# Nanobody mutations at the surface of a BRCT domain

The target is a BRCT domain-containing protein from Neobacillus, possibly just one domain of it.

Target sequence: MFDDNHTFFDKIIVFIGELQQLEIKTAMQKVVDLGGVIKSGVSSKTHYLVIGIQDKSLVCEDGLSTEGEKAYDLINKEINIKVINESQFMSLIGYL

Starting nanobody, numbered sequentially rather than by an antibody scheme: EVQLVESGGGLVQAGGSLRLSCVASGITLENNLVAWYRQPPGNERDWVATIIDGITRYADSVKGRFTVSRDNAKNTLYLQMNSLEPEDTATYYCWDNWYRIWGQGTLVTVSS

Structure prediction before any mutation:
């Protein structure tokens, strides 16, 4: 059952990396259950970027994936993307 | 009251160093993306550095000279600025991505 007042309701969420406390697919399903929309890539329409543990073989020199780098570039152009870590994500979905 | 307060700015000779601080009150910085920006006199605000967790990113113009860090116990963001150049002269602002709030800024002037 959707909570229309939830932070993720009607929002586009992108994950990069792996979460430590939750399988990524389970986390995506929780976002969908809350009325959010999962996308595989970052764009100017992205509302939230959840940063997990990055695979070092897939990251750029600053320790972020290509999608993470794209998000930073958009934020520097003042696009309204909010970046959160796993701890904040878990709090927002009620897994405290 | 929610605010970010920068400090540590001042006048320094080229080649010198400064450490800026940004103390947050009313919010916790630990889990958020936080950043430093600067506004040179008469110019637009430019991005300087960003940190979330242990992941840092820097503008090309400051790479190797500036280091951003965070002390979560003190709810404070730092910017260590080394090898300062006159072009680094600006008002430096901290910014919290989640709350979309800015500090009031601290002026750094680098003399020749």

All structures and effects described here are predictions from a structural model and have not been verified by experiment.

## Across the CDR loops

The first mutant combined Leu33Val, Ile55Trp and Asn97Lys, and ranked far lower than the starting design. Originally, the binder's Leu33 (CDR1) lay against target Tyr72 and Val83, Ile55 (CDR2) touched target Leu64, and Asn97 (CDR3) hydrogen-bonded to the target backbone at Ile81 and Val83. The mutant could not be placed reliably, so no single mutation could be blamed.

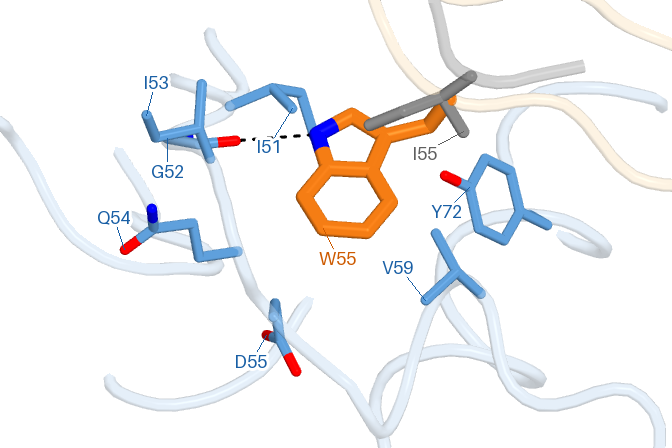
Ile55Trp near target Ile51, Val59 and Tyr72, with the old side chain in gray, the new one in orange and target residues in blue. In every panel, a dashed line is a polar contact in that particular model; some don't hold up in repeat predictions, and the text doesn't count them.

With Asn31Ser, Thr56Val and Arg57Leu, predicted affinity was also much lower. The binder's Asn31 (CDR1) had hydrogen-bonded to target Asn85, while Thr56 (CDR2) only grazed target Asp62. Neighbouring Arg57 had formed salt bridges with target Asp62, Glu69 and Asp73, which leucine cannot do. That loss may have contributed, but no dependable pose emerged.

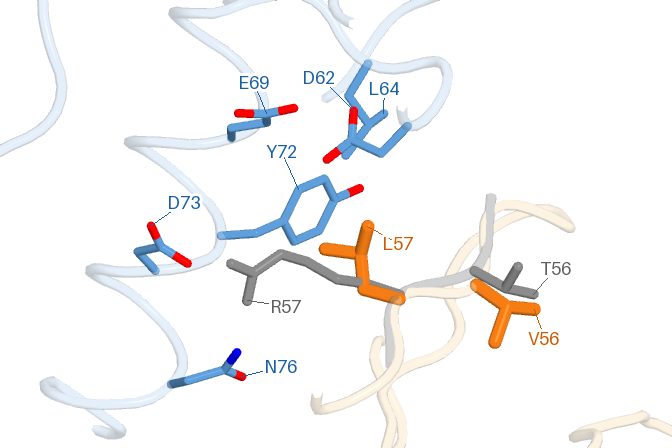
Arg57Leu and Thr56Val near target Asp62, Glu69, Tyr72 and Asp73.

Asn31Glu, Arg57Tyr and Asn97Ser together made the modelled interaction far weaker. They removed the positive charge facing the target's acidic patch and replaced asparagines that had hydrogen-bonded to it. Again the binding geometry was too uncertain to separate their effects.

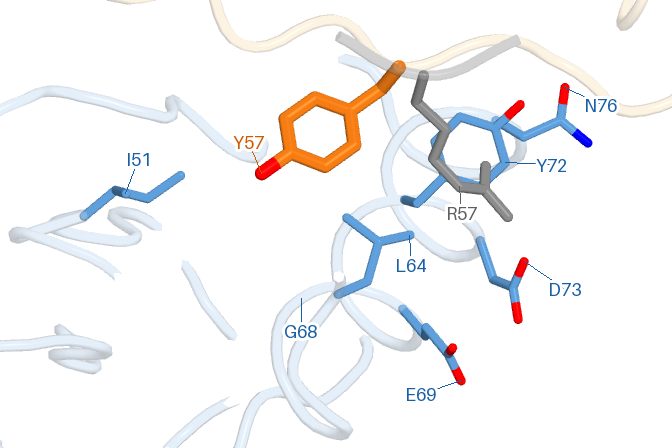
Arg57Tyr beside target Leu64, Glu69, Tyr72 and Asp73.

Arg57Lys alone ranked lower than the start. Lysine kept the salt bridges and reached target Leu64, and hydrogen bonds appeared elsewhere. However, the binder's Leu33 and Thr50 lost touch with target Tyr72, and its Trp95 with target Ile75. Preserving the charge apparently did not preserve the surrounding fit.

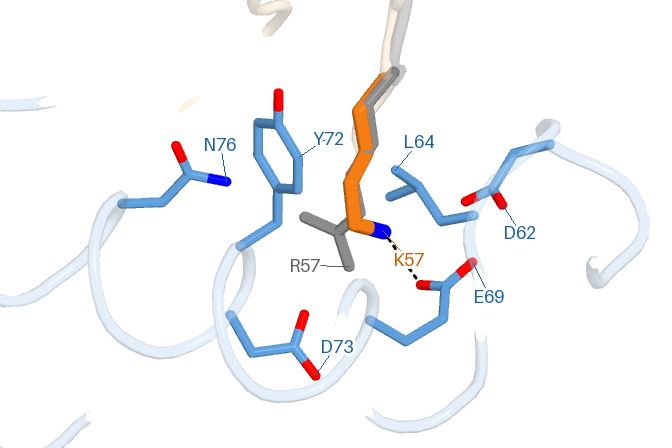
Arg57Lys among target Asp62, Leu64, Glu69, Tyr72 and Asp73.

The next mutant carried Asn31Asp, Ile52Phe and Arg100Gln. Its predicted affinity was higher, and it became the best design so far. In CDR2, Ile52 had touched target Val83 and Ile84, and the broader phenylalanine also reached Ile51 and Asn85. The binder's Asp31 rested against target Gln88 instead of bonding to Asn85. In CDR3, Gln100 exchanged arginine's hydrogen bond to target Asn80 for one to the Ile79 backbone. Wider nonpolar contact was a plausible benefit, but the gain belonged to the combination.

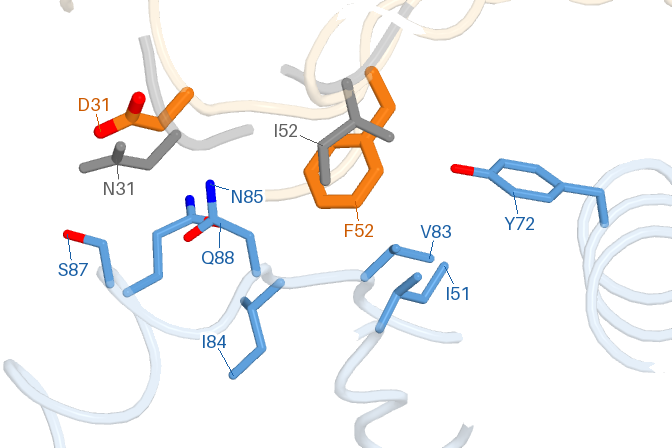
Ile52Phe and Asn31Asp near target Ile51, Val83, Ile84, Asn85 and Gln88.

## CDR2, CDR3 and the target's strands

Phe52Ile, which undid one of those mutations, ranked far lower than the best design so far. Isoleucine touched only target Tyr72, leaving the patch formed by Ile51, Val83, Ile84 and Asn85. The binder's Asp31 gained a hydrogen bond to target Asn85, but in this background the aromatic ring seemed to matter much more.

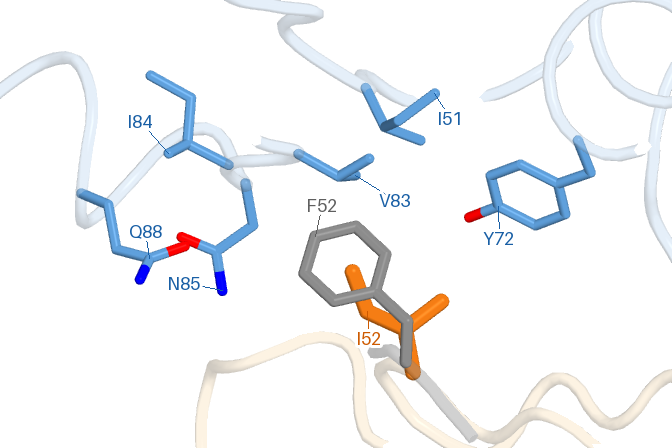
Phe52Ile beside target Ile51, Tyr72, Val83 and Ile84.

Gln100Val weakened the modelled interaction. Valine has no side-chain amide to hydrogen-bond with the target's Ile79 backbone, and it merely brushed target Lys82. The binder's Arg57 also lost its salt bridge to target Asp73. A longer, polar side chain probably suited this edge better.

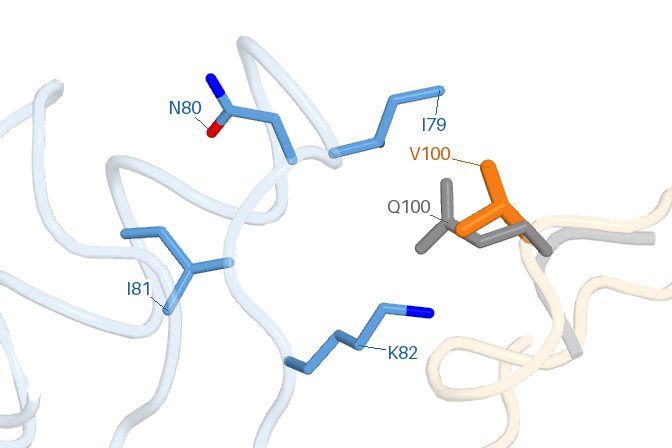
Gln100Val near target Ile79, Asn80, Ile81 and Lys82.

## Around target Tyr72 and the Asp62 loop

Thr50Arg, in CDR2, raised predicted affinity and was carried forward. Threonine had scarcely reached target Tyr72 and Asn76, whereas arginine lay against Tyr72, whose ring can favorably meet both its long chain and its flat, positive tip. The binder's framework Tyr37 gained a hydrogen bond to target Asn76, and its Trp95 regained target Ile75. Meanwhile, binder Arg57 gave up Tyr72 and its salt bridges to Asp62 and Asp73, suggesting that these were dispensable with Arg50 present.

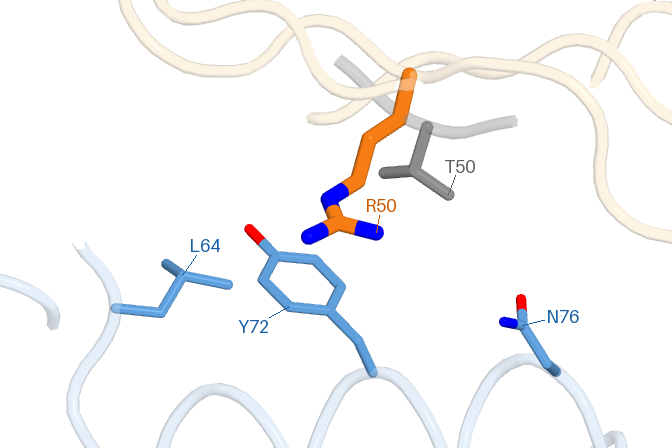
Thr50Arg facing target Leu64, Tyr72 and Asn76.

Val34Leu, in CDR1, left the ranking about the same and was not kept. Neither side chain made steady contact with the target, so the extra carbon presumably had little to offer the interface.

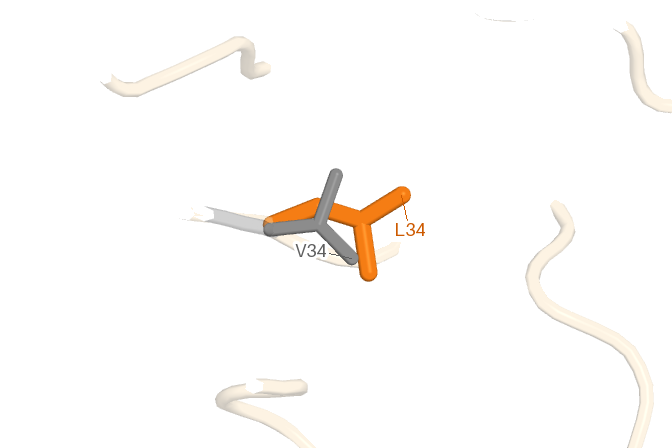
Val34Leu, with no target residue close enough to be drawn.

Predicted affinity was likewise little changed by Thr56Ile, which was set aside. This CDR2 position had no lasting contact with the target before or after, which probably explained why a polar and a nonpolar side chain served equally.

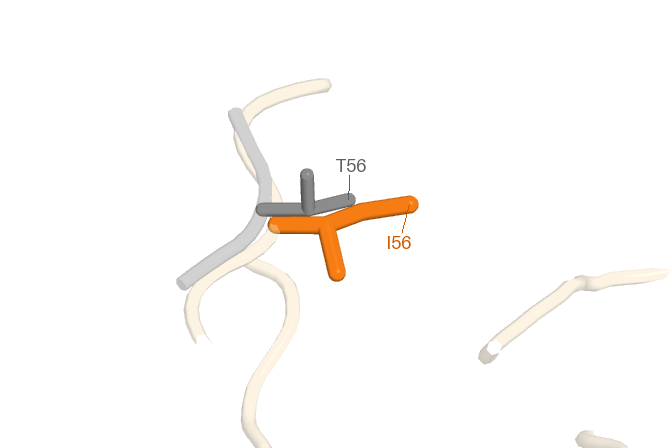
Thr56Ile, with no target residue near enough to show.

Arg57Pro ranked about level with the best design so far and was not adopted. By now, the binder's Arg57 touched target Asp62 and hydrogen-bonded to its backbone. Proline lost the bond but kept the touch, a further sign that a positive charge was no longer needed here.

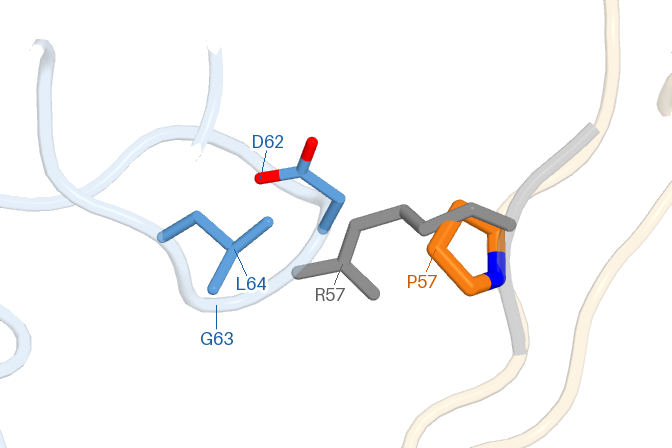
Arg57Pro beside target Asp62, Gly63 and Leu64.

With Arg50Glu, the modelled interaction grew weaker. Glutamate still met target Tyr72, but the binder's Trp95 lost target Ile75, and its Asn32 lost a hydrogen bond to target Gln88. Touching Tyr72 was evidently not sufficient. A shorter, negative side chain may have been a poorer partner for that ring and the acidic residues nearby.

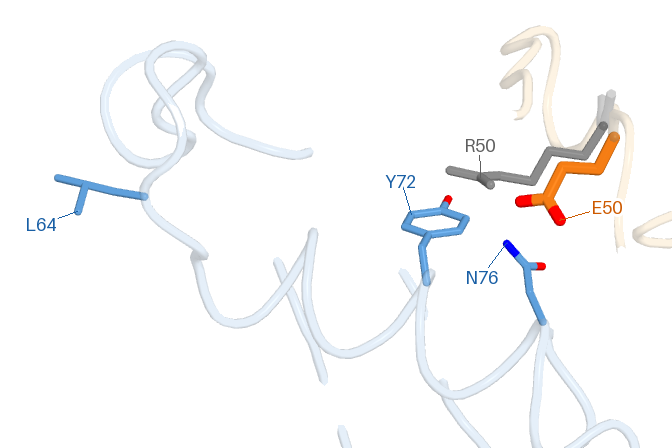
Arg50Glu facing target Leu64, Tyr72 and Asn76.

## The nonpolar contacts of CDR3, CDR1 and CDR2

Trp98Arg, in CDR3, ranked lower. Tryptophan had nestled among target Tyr48, Lys82, Ile84 and Leu92, while its backbone hydrogen-bonded to Lys82. Arginine only skimmed target Lys82 and Gln88. This largely nonpolar site probably preferred a broad ring to a flexible chain bringing positive charge close to a lysine.

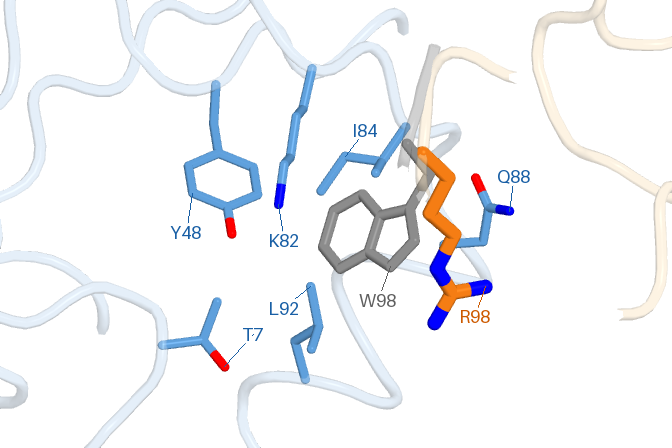
Trp98Arg among target Tyr48, Lys82, Ile84, Gln88 and Leu92.

Predicted affinity fell sharply with Leu33Arg. Leucine had fitted against target Tyr72 and Val83. Arginine kept Val83, touched Ile75 and hydrogen-bonded to Asn76, but the nanobody shifted, breaking the bond between its Asp53 and target Asn85 and parting its Trp95 from target Ile75. The long, charged side chain seemed unable to fit without disturbing its neighbours.

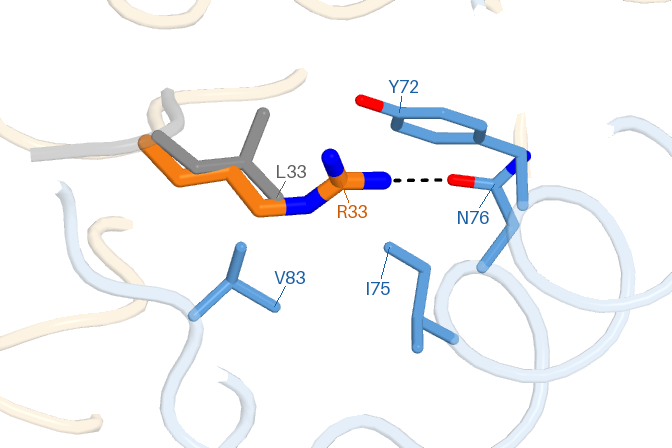
Leu33Arg near target Tyr72, Ile75, Asn76 and Val83.

Phe52Ile was tried again, now alongside Arg50, and the modelled interaction was much weaker. Of the phenylalanine's partners on the target, isoleucine retained only Ile51, and the binder's Trp98 also lost target Leu92. As before, the smaller, branched side chain appeared unable to cover the patch.

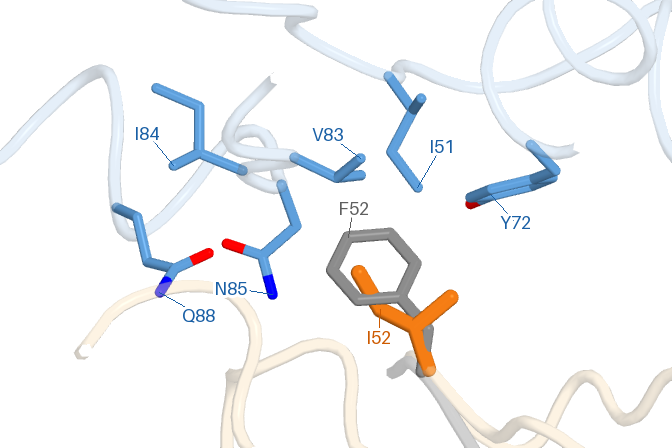
Phe52Ile near target Ile51, Val83, Ile84 and Asn85.

## Along CDR2

Gly54Ser, Thr56Ile and Arg57Pro together made no appreciable difference to predicted affinity and were not retained. The binder's Ser54, like the glycine, had no steady target contact, Ile56 just grazed target Asp62, and Pro57 lay against target Tyr72 rather than Asp62. The result agreed with the neutral single mutations at positions 56 and 57.

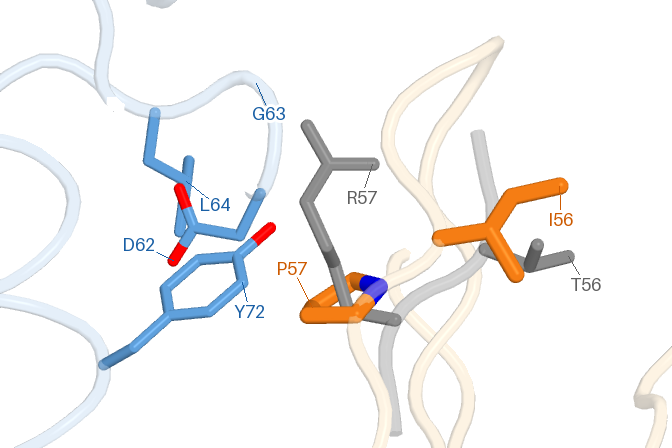
Arg57Pro and Thr56Ile near target Asp62, Leu64 and Tyr72.

Arg57His strengthened the modelled interaction, making this mutant the best design so far. Histidine kept the hydrogen bond to the target's Asp62 backbone and settled against Leu64 instead of Asp62. Its compact ring may have helped by offering both a polar bond and a nonpolar contact, a pairing that neither arginine nor proline had achieved in this background.

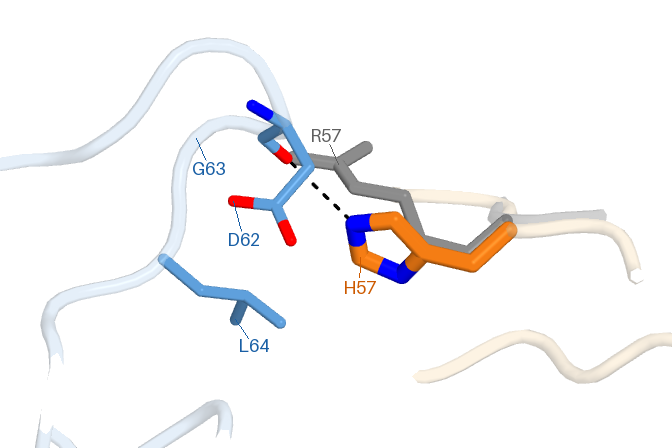
Arg57His beside target Asp62, Gly63 and Leu64.

Phe52Ser ranked far lower. The small, polar serine made no steady contact with the target, abandoning Ile51, Val83, Ile84 and Asn85, and the binder's His57 lost target Leu64 as well. Like the isoleucine mutants, this pointed to a need for a large nonpolar surface at position 52.

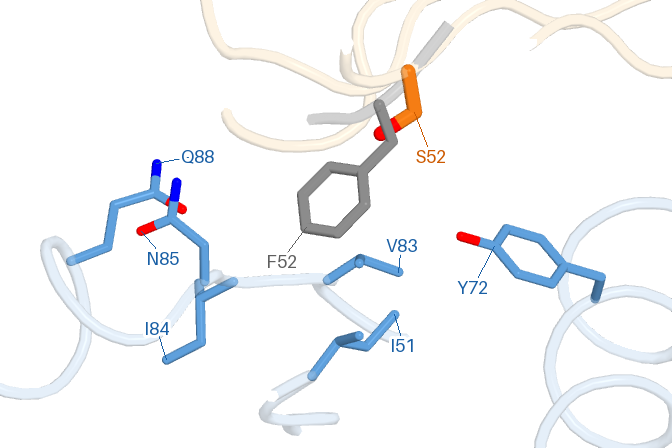
Phe52Ser near target Ile51, Val83, Ile84 and Asn85.

For Arg50Asn, predicted affinity was much lower. Asparagine hydrogen-bonded to target Asn76 but left Tyr72. The binder's Leu33 also lost Tyr72, and its His57 moved onto that ring, breaking its bond to the target's Asp62 backbone. As with threonine and glutamate, a shorter side chain without positive charge seemed to support this region less well.

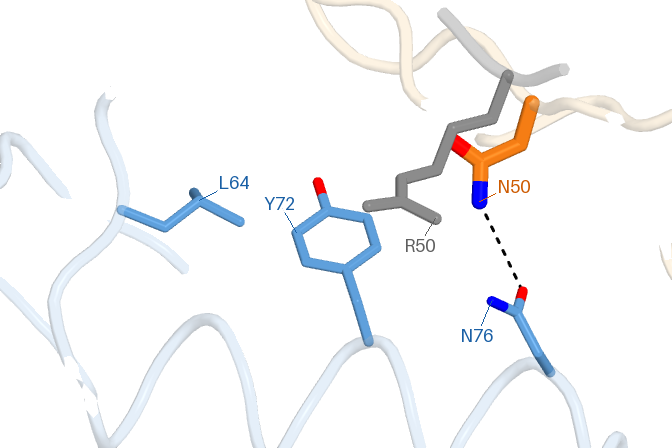
Arg50Asn facing target Leu64, Tyr72 and Asn76.

## The whole interface

The best design overall carried Asn31Asp, Thr50Arg, Ile52Phe, Arg57His and Arg100Gln. It ranked far higher than the start, and its interface was predicted with confidence.

Final sequence: EVQLVESGGGLVQAGGSLRLSCVASGITLEDNLVAWYRQPPGNERDWVARIFDGITHYADSVKGRFTVSRDNAKNTLYLQMNSLEPEDTATYYCWDNWYQIWGQGTLVTVSS

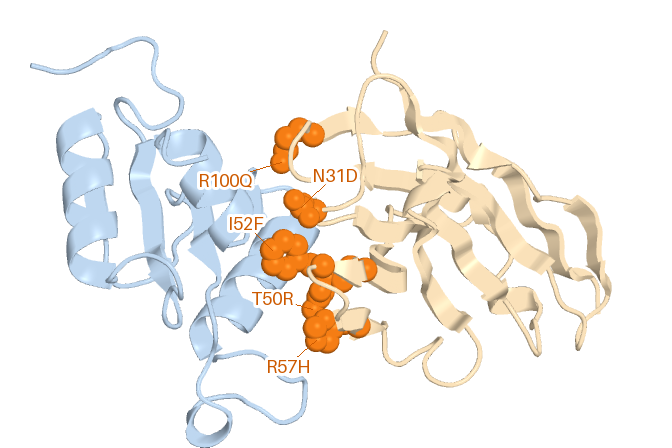
The final complex, with the target in pale blue, the binder in pale orange and the side chains that differ from the start as orange spheres.

Against this target, the predictions favored broad aromatic side chains on the strands: binder Phe52 over target Ile51, Val83 and Ile84, and binder Trp98 among target Tyr48, Lys82, Ile84 and Leu92. At the target's Tyr72, they favored a nonpolar leucine at binder position 33 and a long, positive arginine at 50. Along the edges, they preferred histidine at 57, beside the target's Asp62 loop, and polar glutamine over valine at 100, which ended up against target Asn80.

Hydrogen bonds from binder Asn97 to the target backbone, Asp53 to target Asn85, Asn32 to target Gln88 and Tyr37 to target Asn76 completed the modelled interface, along with a salt bridge from framework Arg45 to target Glu78. Their individual worth was not tested, nor was that of Asp31. Binder positions 34 and 56 tolerated the mutations tried but offered no gain.

The predictions argued against smaller side chains at 52, short or acidic ones at 50, and arginine at 33 or 98. New hydrogen bonds appeared in several lower-ranking mutants, so the modelling gave little reason to trade a close nonpolar fit for them.